Side-chain edits in a nanobody directed against GrdX

The target is the GrdX protein of an unclassified Aminobacterium.

Target sequence: MRILSNNPRVISAFSQAESIKGSASLVLEFARKYIHVGFVLFAHPLAGNARLCRNPYRSVVLDGPQNEVCARSVLWIDDAIERLSRGQFDSDIAKQDDYSFIDYDLLLSTIRLNIT

Starting nanobody, numbered sequentially along the chain: QVQLVESGGGSVQAGGSLRLSCAASGNVRTILMMGWFRQGPGKEREGVASINTLEGSTYYTDSVKGRFTISQDNAKNTIYLQMNSLKPEDTAMYFCAGGRKYTNSWLTLKDVDYWGRGTQVTVSS

This is the structural model for those sequences.
Amino acid sequence: MRILSNNPRVISAFSQAESIKGSASLVLEFARKYIHVGFVLFAHPLAGNARLCRNPYRSVVLDGPQNEVCARSVLWIDDAIERLSRGQFDSDIAKQDDYSFIDYDLLLSTIRLNIT
Amino acid sequence: QVQLVESGGGSVQAGGSLRLSCAASGNVRTILMMGWFRQGPGKEREGVASINTLEGSTYYTDSVKGRFTISQDNAKNTIYLQMNSLKPEDTAMYFCAGGRKYTNSWLTLKDVDYWGRGTQVTVSS
């Protein structure tokens, strides 16, 4: 299991998580690089849907690598990157802690549903 | 923010069994590791068993392997310690512990963020 995140809450909880210093879009671009060398997404990066495109924090969970590139993961990561490019992240400082928690909580749910 | 409440301690004859429970409340989604520690009279607190709340992976100290079983009920935010074939040297105060850091190994004392108040286990000869 490999985690990529710009979320301080996730980096604090998962010491082996790769900290991406930048936007949620940059996190997805790094995940795409891993996918093209055989890593597999646990879930669609925008699963959970409650204004995820506006959340400035993003965490991605990858499995593998496997020998072949996962076509589903390529489709999911490209769709997610495109959807984030259409909008603006919410920069409201008052909402940052809530956004951080939402991303963290969705990450935990993703891991629980896919570990077995 | 997180409270851990132990129950199920008591006195038992050697060879007997006890089951400890630890219920978590508050910000329980921050707890990624849970476990049991124990402290005997005049001794340092030592780890007994741990469980990863995401994966369900379990870890035991050598002296309890095969006798003790840690488990969880995620719906109730509760962990259990089933203690079988109890020995007088198992006599201690047993503490529930929780940690906010994910680990691929057992919960160490330095990584405990939350402690319960403890429950006494006494094993007589």

All structures and changes in binding described here are computed, and none is measured.

The first step applies T30D/Y102L, and the predicted interaction is undermined. In the starting template, Tyr102 of CDR3 rests against the target's Met1 and Phe14 and pairs its backbone with that of Ala13, while Thr30 of CDR1 only grazes the target's Tyr104. The variant has no reliable pose, and the effects of the two edits cannot be separated.

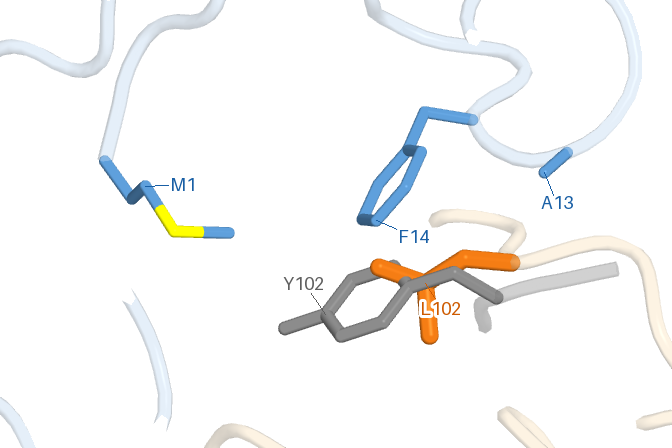
Y102L beside the target's Met1, Ala13 and Phe14, with the old side chain gray, the new one orange and target residues blue. These views use one predicted model apiece and draw its polar contacts as dashes; some don't hold up in repeat predictions, and the text doesn't count them.

The binder with R29N/T108R is predicted to outbind the template, and replaces it. Arg29 of CDR1 forms a salt bridge with the target's Asp105, whereas Asn29 hydrogen-bonds to both Asp105 and Arg112 and lies against Leu108. The backbone of binder Thr53 also gains a bond to Arg112. Binder position 108, in CDR3, makes no lasting contact before or after. An amide can both donate and accept hydrogen bonds, which plausibly suits a site between opposite charges, although neither edit is tested alone.

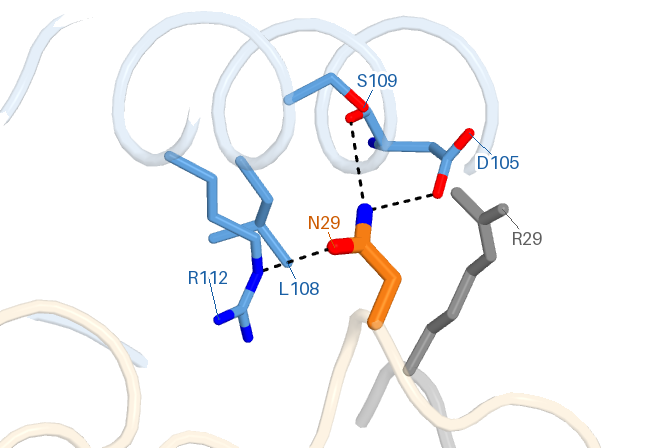
R29N with the target's Asp105, Leu108, Ser109 and Arg112.

Checked computationally, N29Q/K101Y looks like a large downgrade. Glutamine keeps the amide but extends it by a carbon, perhaps too far for the bonds to the target's Asp105 and Arg112. Tyrosine places a ring where CDR3's Lys101 only brushes the target's Ser12 and Ala13. No dependable pose emerges, and either edit could be responsible.

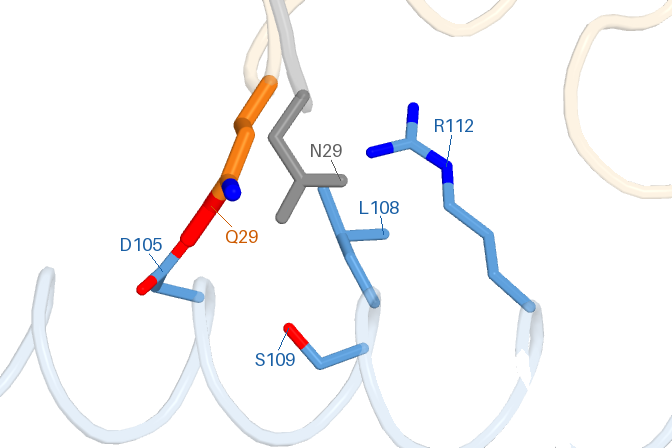
N29Q with the target's Asp105, Leu108, Ser109 and Arg112.

With E55L, predicted binding weakens sharply. Glu55 of CDR2 leans on the target's Ile115, a partner that might seem to suit leucine, yet the variant cannot be placed with confidence. That contact does not explain the loss.

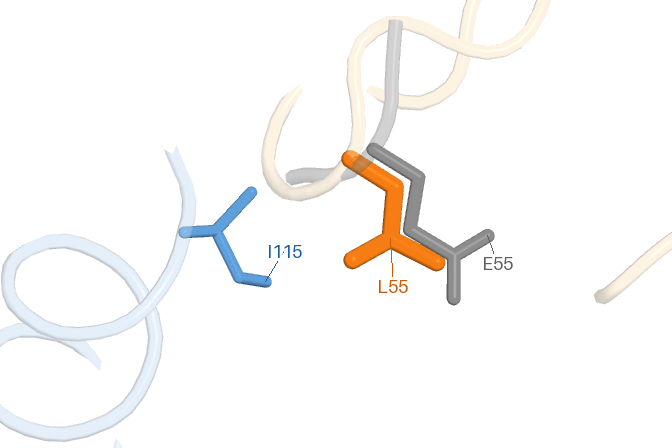
E55L beside the target's Ile115.

Consider next T53L, which worsens modelled binding. Thr53 of CDR2 hydrogen-bonds to the target's Arg112 through both backbone and side chain. Leucine is larger and lacks the hydroxyl, and its pose is uncertain, suggesting that a small polar residue fits here.

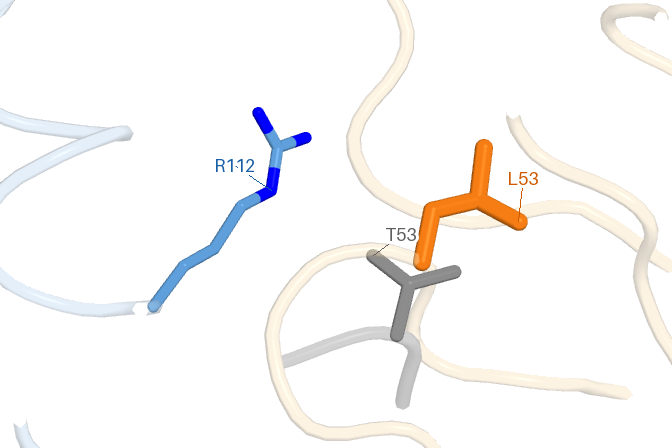
T53L beside the target's Arg112.

The I31V variant is predicted to bind the target better and becomes the template. This CDR1 residue bonds to the target's Arg112 through its backbone both before and after the side chain is shortened, so the contacts leave the gain unexplained.

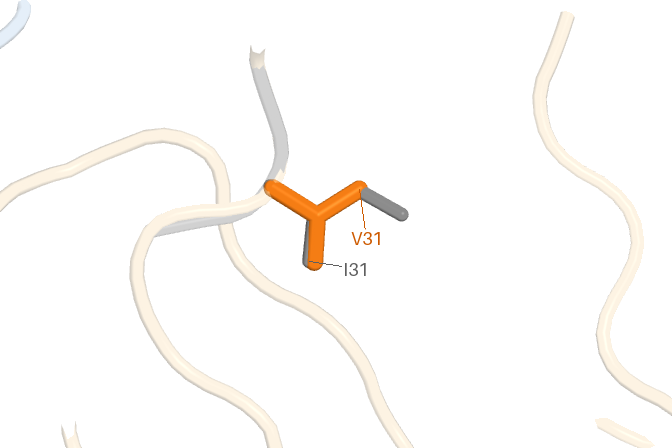
I31V, with no target residue near enough to be drawn.

Owing to L54Y, the computed interaction is severely undermined. Leu54 of CDR2 nestles against the target's Phe14, Ile111 and Arg112, a largely nonpolar patch. Tyrosine yields no credible pose, possibly because its rigid ring needs more room than the site offers.

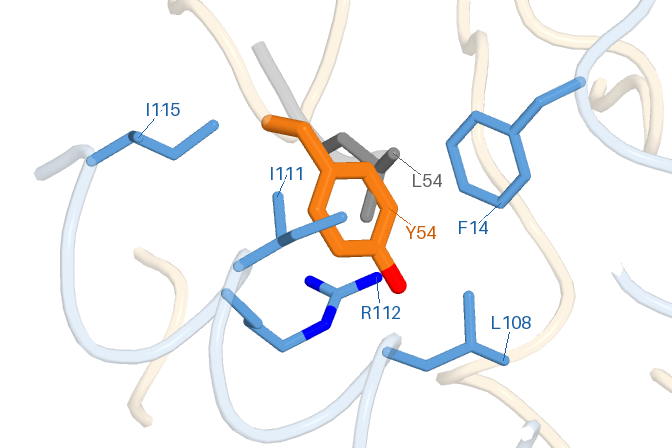
L54Y among the target's Phe14, Leu108, Ile111, Arg112 and Ile115.

The binder with N29K underperforms the template in the prediction. Lys29 restores a salt bridge to the target's Asp105, touches Phe101 and bonds to Tyr104 through its backbone, while binder Leu54 picks up the target's Leu108. However, the hydrogen bonds from binder residues 29, 31 and 53 to Arg112 all disappear. The ion pair appears to be a poor exchange for that network.

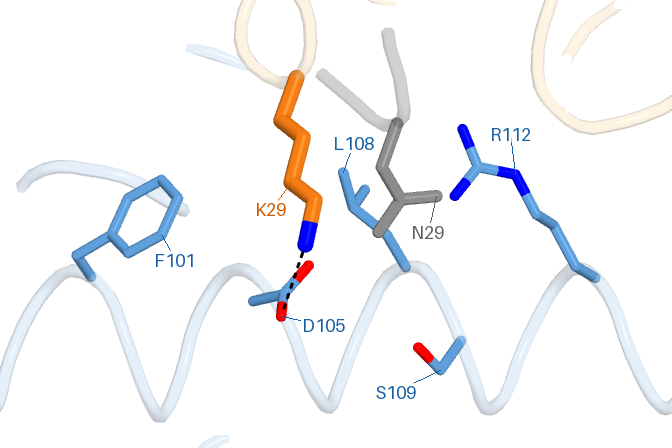
N29K with the target's Phe101, Asp105, Leu108, Ser109 and Arg112.

Assessed in silico, T30N/Y102L looks like a substantial downgrade. Asn30 lies against the target's Tyr104, as Thr30 does in the template. Leu102 keeps the target's Phe14 and Ala13 and adds backbone bonding to Ser15, but gives up Met1. Elsewhere, binder Asn29 loses its bonds to Asp105 and binder Leu32 leaves Leu108. The added bonding evidently does not compensate, though this step cannot apportion the loss between the edits.

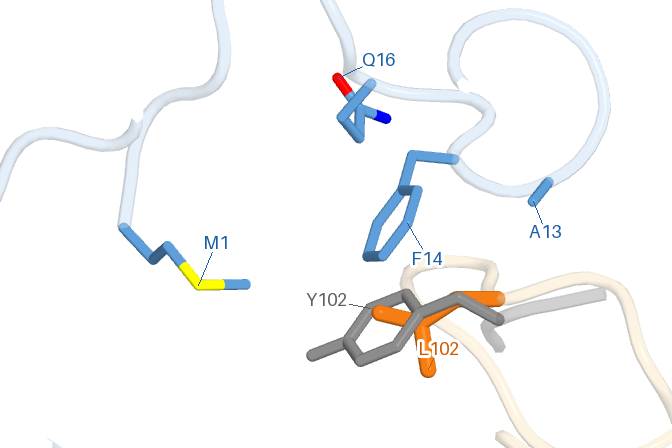
Y102L with the target's Met1, Ala13, Phe14 and Gln16.

With L54W, modelled binding falls steeply. Tryptophan is hydrophobic, but far bulkier than the leucine that fits against the target's Phe14, Ile111 and Arg112. As with tyrosine, no trustworthy pose results, which supports a limit on size.

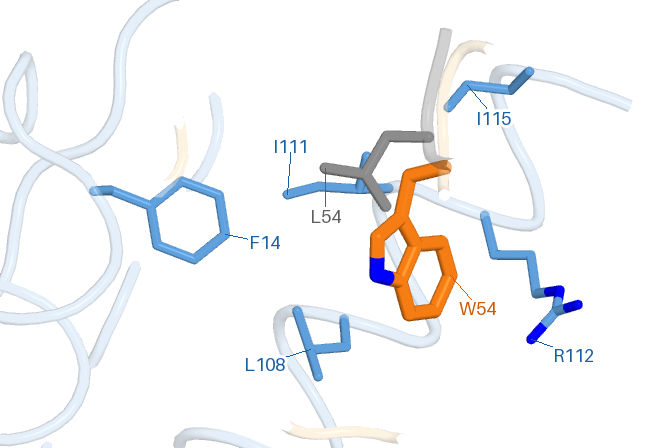
L54W among the target's Phe14, Leu108, Ile111, Arg112 and Ile115.

Consider T30N alone, which greatly worsens predicted binding. Asn30 now scarcely reaches the target's Tyr104. Binder Leu54 gains Leu108, but the backbones of binder Asn29 and Val31 release Arg112, and Asn29 loses its bond to the Asp105 backbone. Threonine, branched close to the main chain, may help hold CDR1 in shape. This edit could therefore account for the T30N/Y102L result by itself.

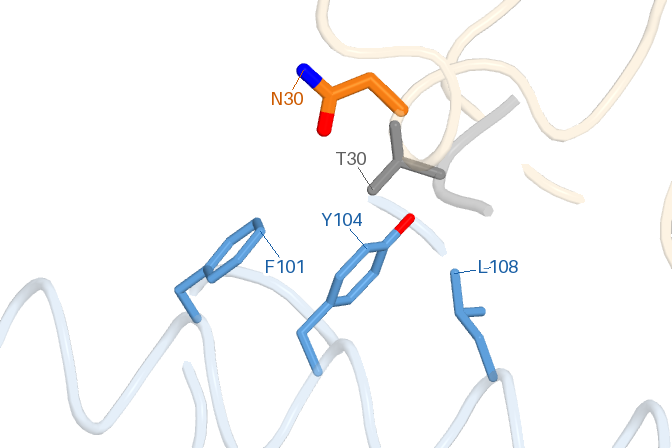
T30N with the target's Phe101, Tyr104 and Leu108.

The Y102E variant is expected to bind the target much worse. Glu102 retains the backbone pairing with the target's Ala13 and the contact with Phe14, but loses Met1, and binder Asn29 lets go of Asp105 and Leu108. A carboxylate is probably a poor substitute for an aromatic ring against these nonpolar side chains.

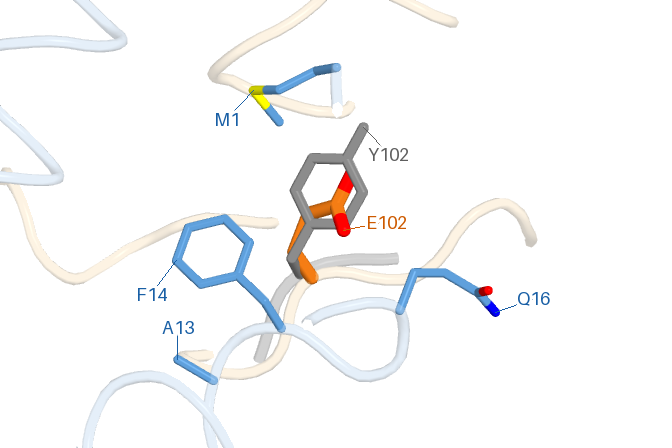
Y102E with the target's Met1, Ala13, Phe14 and Gln16.

As a result of T53E, the predicted interaction is greatly weakened. Glutamate could in principle pair with the target's Arg112, to which Thr53 is hydrogen-bonded, but no settled pose is found. Together with T53L, this suggests that the position has little room for a longer side chain, even one of complementary charge.

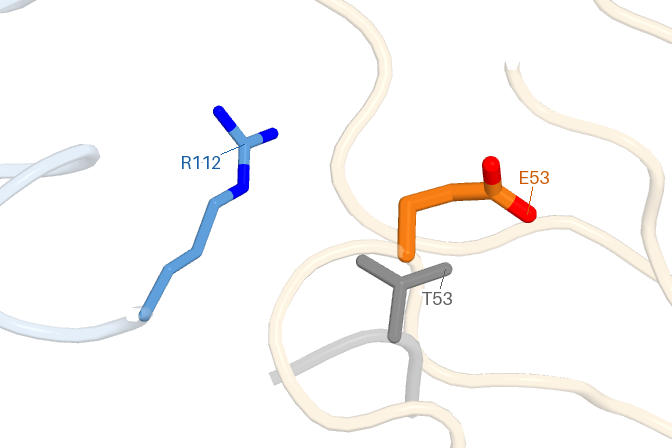
T53E beside the target's Arg112.

The binder with Y102P falls far short of the template in modelled binding, and its placement is unresolved. Proline removes the ring that covers the target's Met1 and Phe14. It also constrains the main chain and lacks an amide hydrogen, which may disturb the backbone pairing with Ala13.

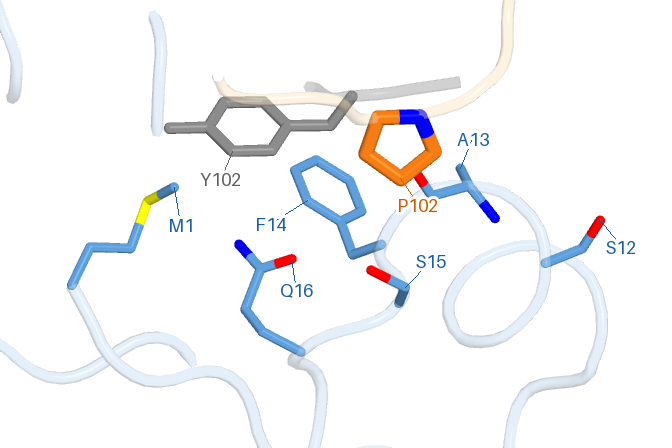
Y102P laid onto the template's pose, with the target's Met1 and Ser12 to Gln16.

Examined computationally, L54V looks like a downgrade. The shorter valine loses the target's Phe14 and only skims Ile111, Arg112 and Ile115. Binder Leu32 and Glu55 also part from Leu108 and Ile115, respectively, and binder Asn29 from the Asp105 backbone. Valine seems to underfill a site that the aromatic residues overfill.

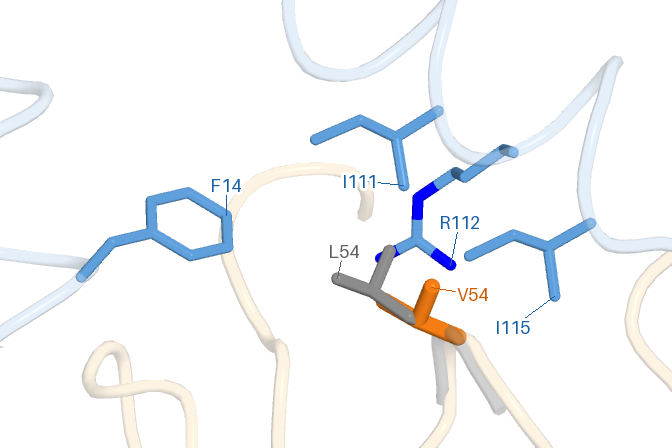
L54V among the target's Phe14, Ile111, Arg112 and Ile115.

With R100L, predicted binding improves, and the edit enters the template. Both arginine and leucine at this CDR3 position have only marginal contact with the target's Ala13 and Tyr104. The contacts offer no explanation, though removing a charge or altering the loop's shape might contribute.

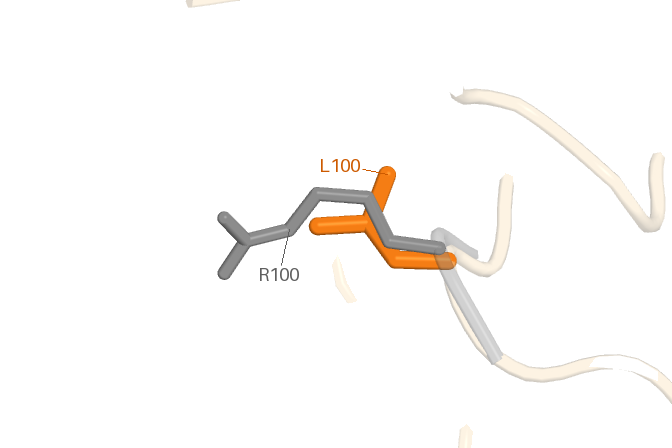
R100L, with no target residue near enough to be drawn.

Consider N29V, which markedly worsens computed binding. Valine has no polar group and makes only glancing contact with the target's Asp105, Leu108 and Arg112. Binder Leu54 gains Leu108, but Val31 and Thr53 of the binder lose their bonds to Arg112, as they do with N29K. Asn29 thus appears to support its neighbours' hydrogen bonds as well as making its own.

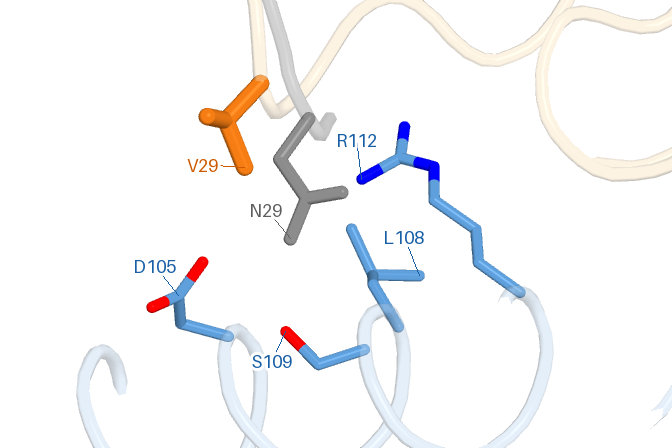
N29V with the target's Asp105, Leu108, Ser109 and Arg112.

The best design overall carries R29N/I31V/R100L/T108R. It is predicted to bind far better than the starting nanobody, with moderate confidence in the modelled interface.

Final sequence: QVQLVESGGGSVQAGGSLRLSCAASGNVNTVLMMGWFRQGPGKEREGVASINTLEGSTYYTDSVKGRFTISQDNAKNTIYLQMNSLKPEDTAMYFCAGGLKYTNSWLRLKDVDYWGRGTQVTVSS

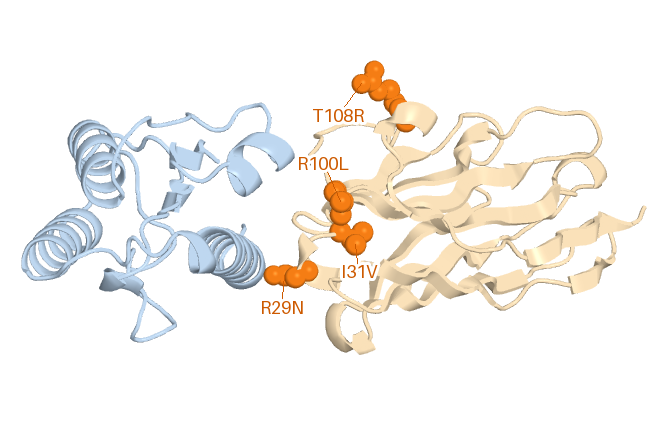
The final complex, with the target pale blue, the binder pale orange and the side chains that differ from the start as orange spheres.

Against this target, the predictions favor a hydrogen-bond network around its Arg112 and Asp105, flanked by closely fitted nonpolar contacts. The network is best served by a short amide at binder position 29, a small hydroxyl-bearing residue at 53 and the backbone of Val31. For packing, the models favor leucine at 54 against the target's Phe14 and Ile111, threonine at 30 against Tyr104, and tyrosine at 102 over Met1 and Phe14, its backbone paired with Ala13. Binder Leu32 covers Phe14 and Leu108, Glu55 meets Ile115, and Lys101 bonds to the Ser12 backbone in the final model. Valine at 31 and leucine at 100 are preferred for reasons the contacts do not reveal. The predictions disfavor lysine or valine at 29, asparagine at 30, longer side chains at 53, aromatic or shorter ones at 54, leucine at 55, and glutamate or proline at 102.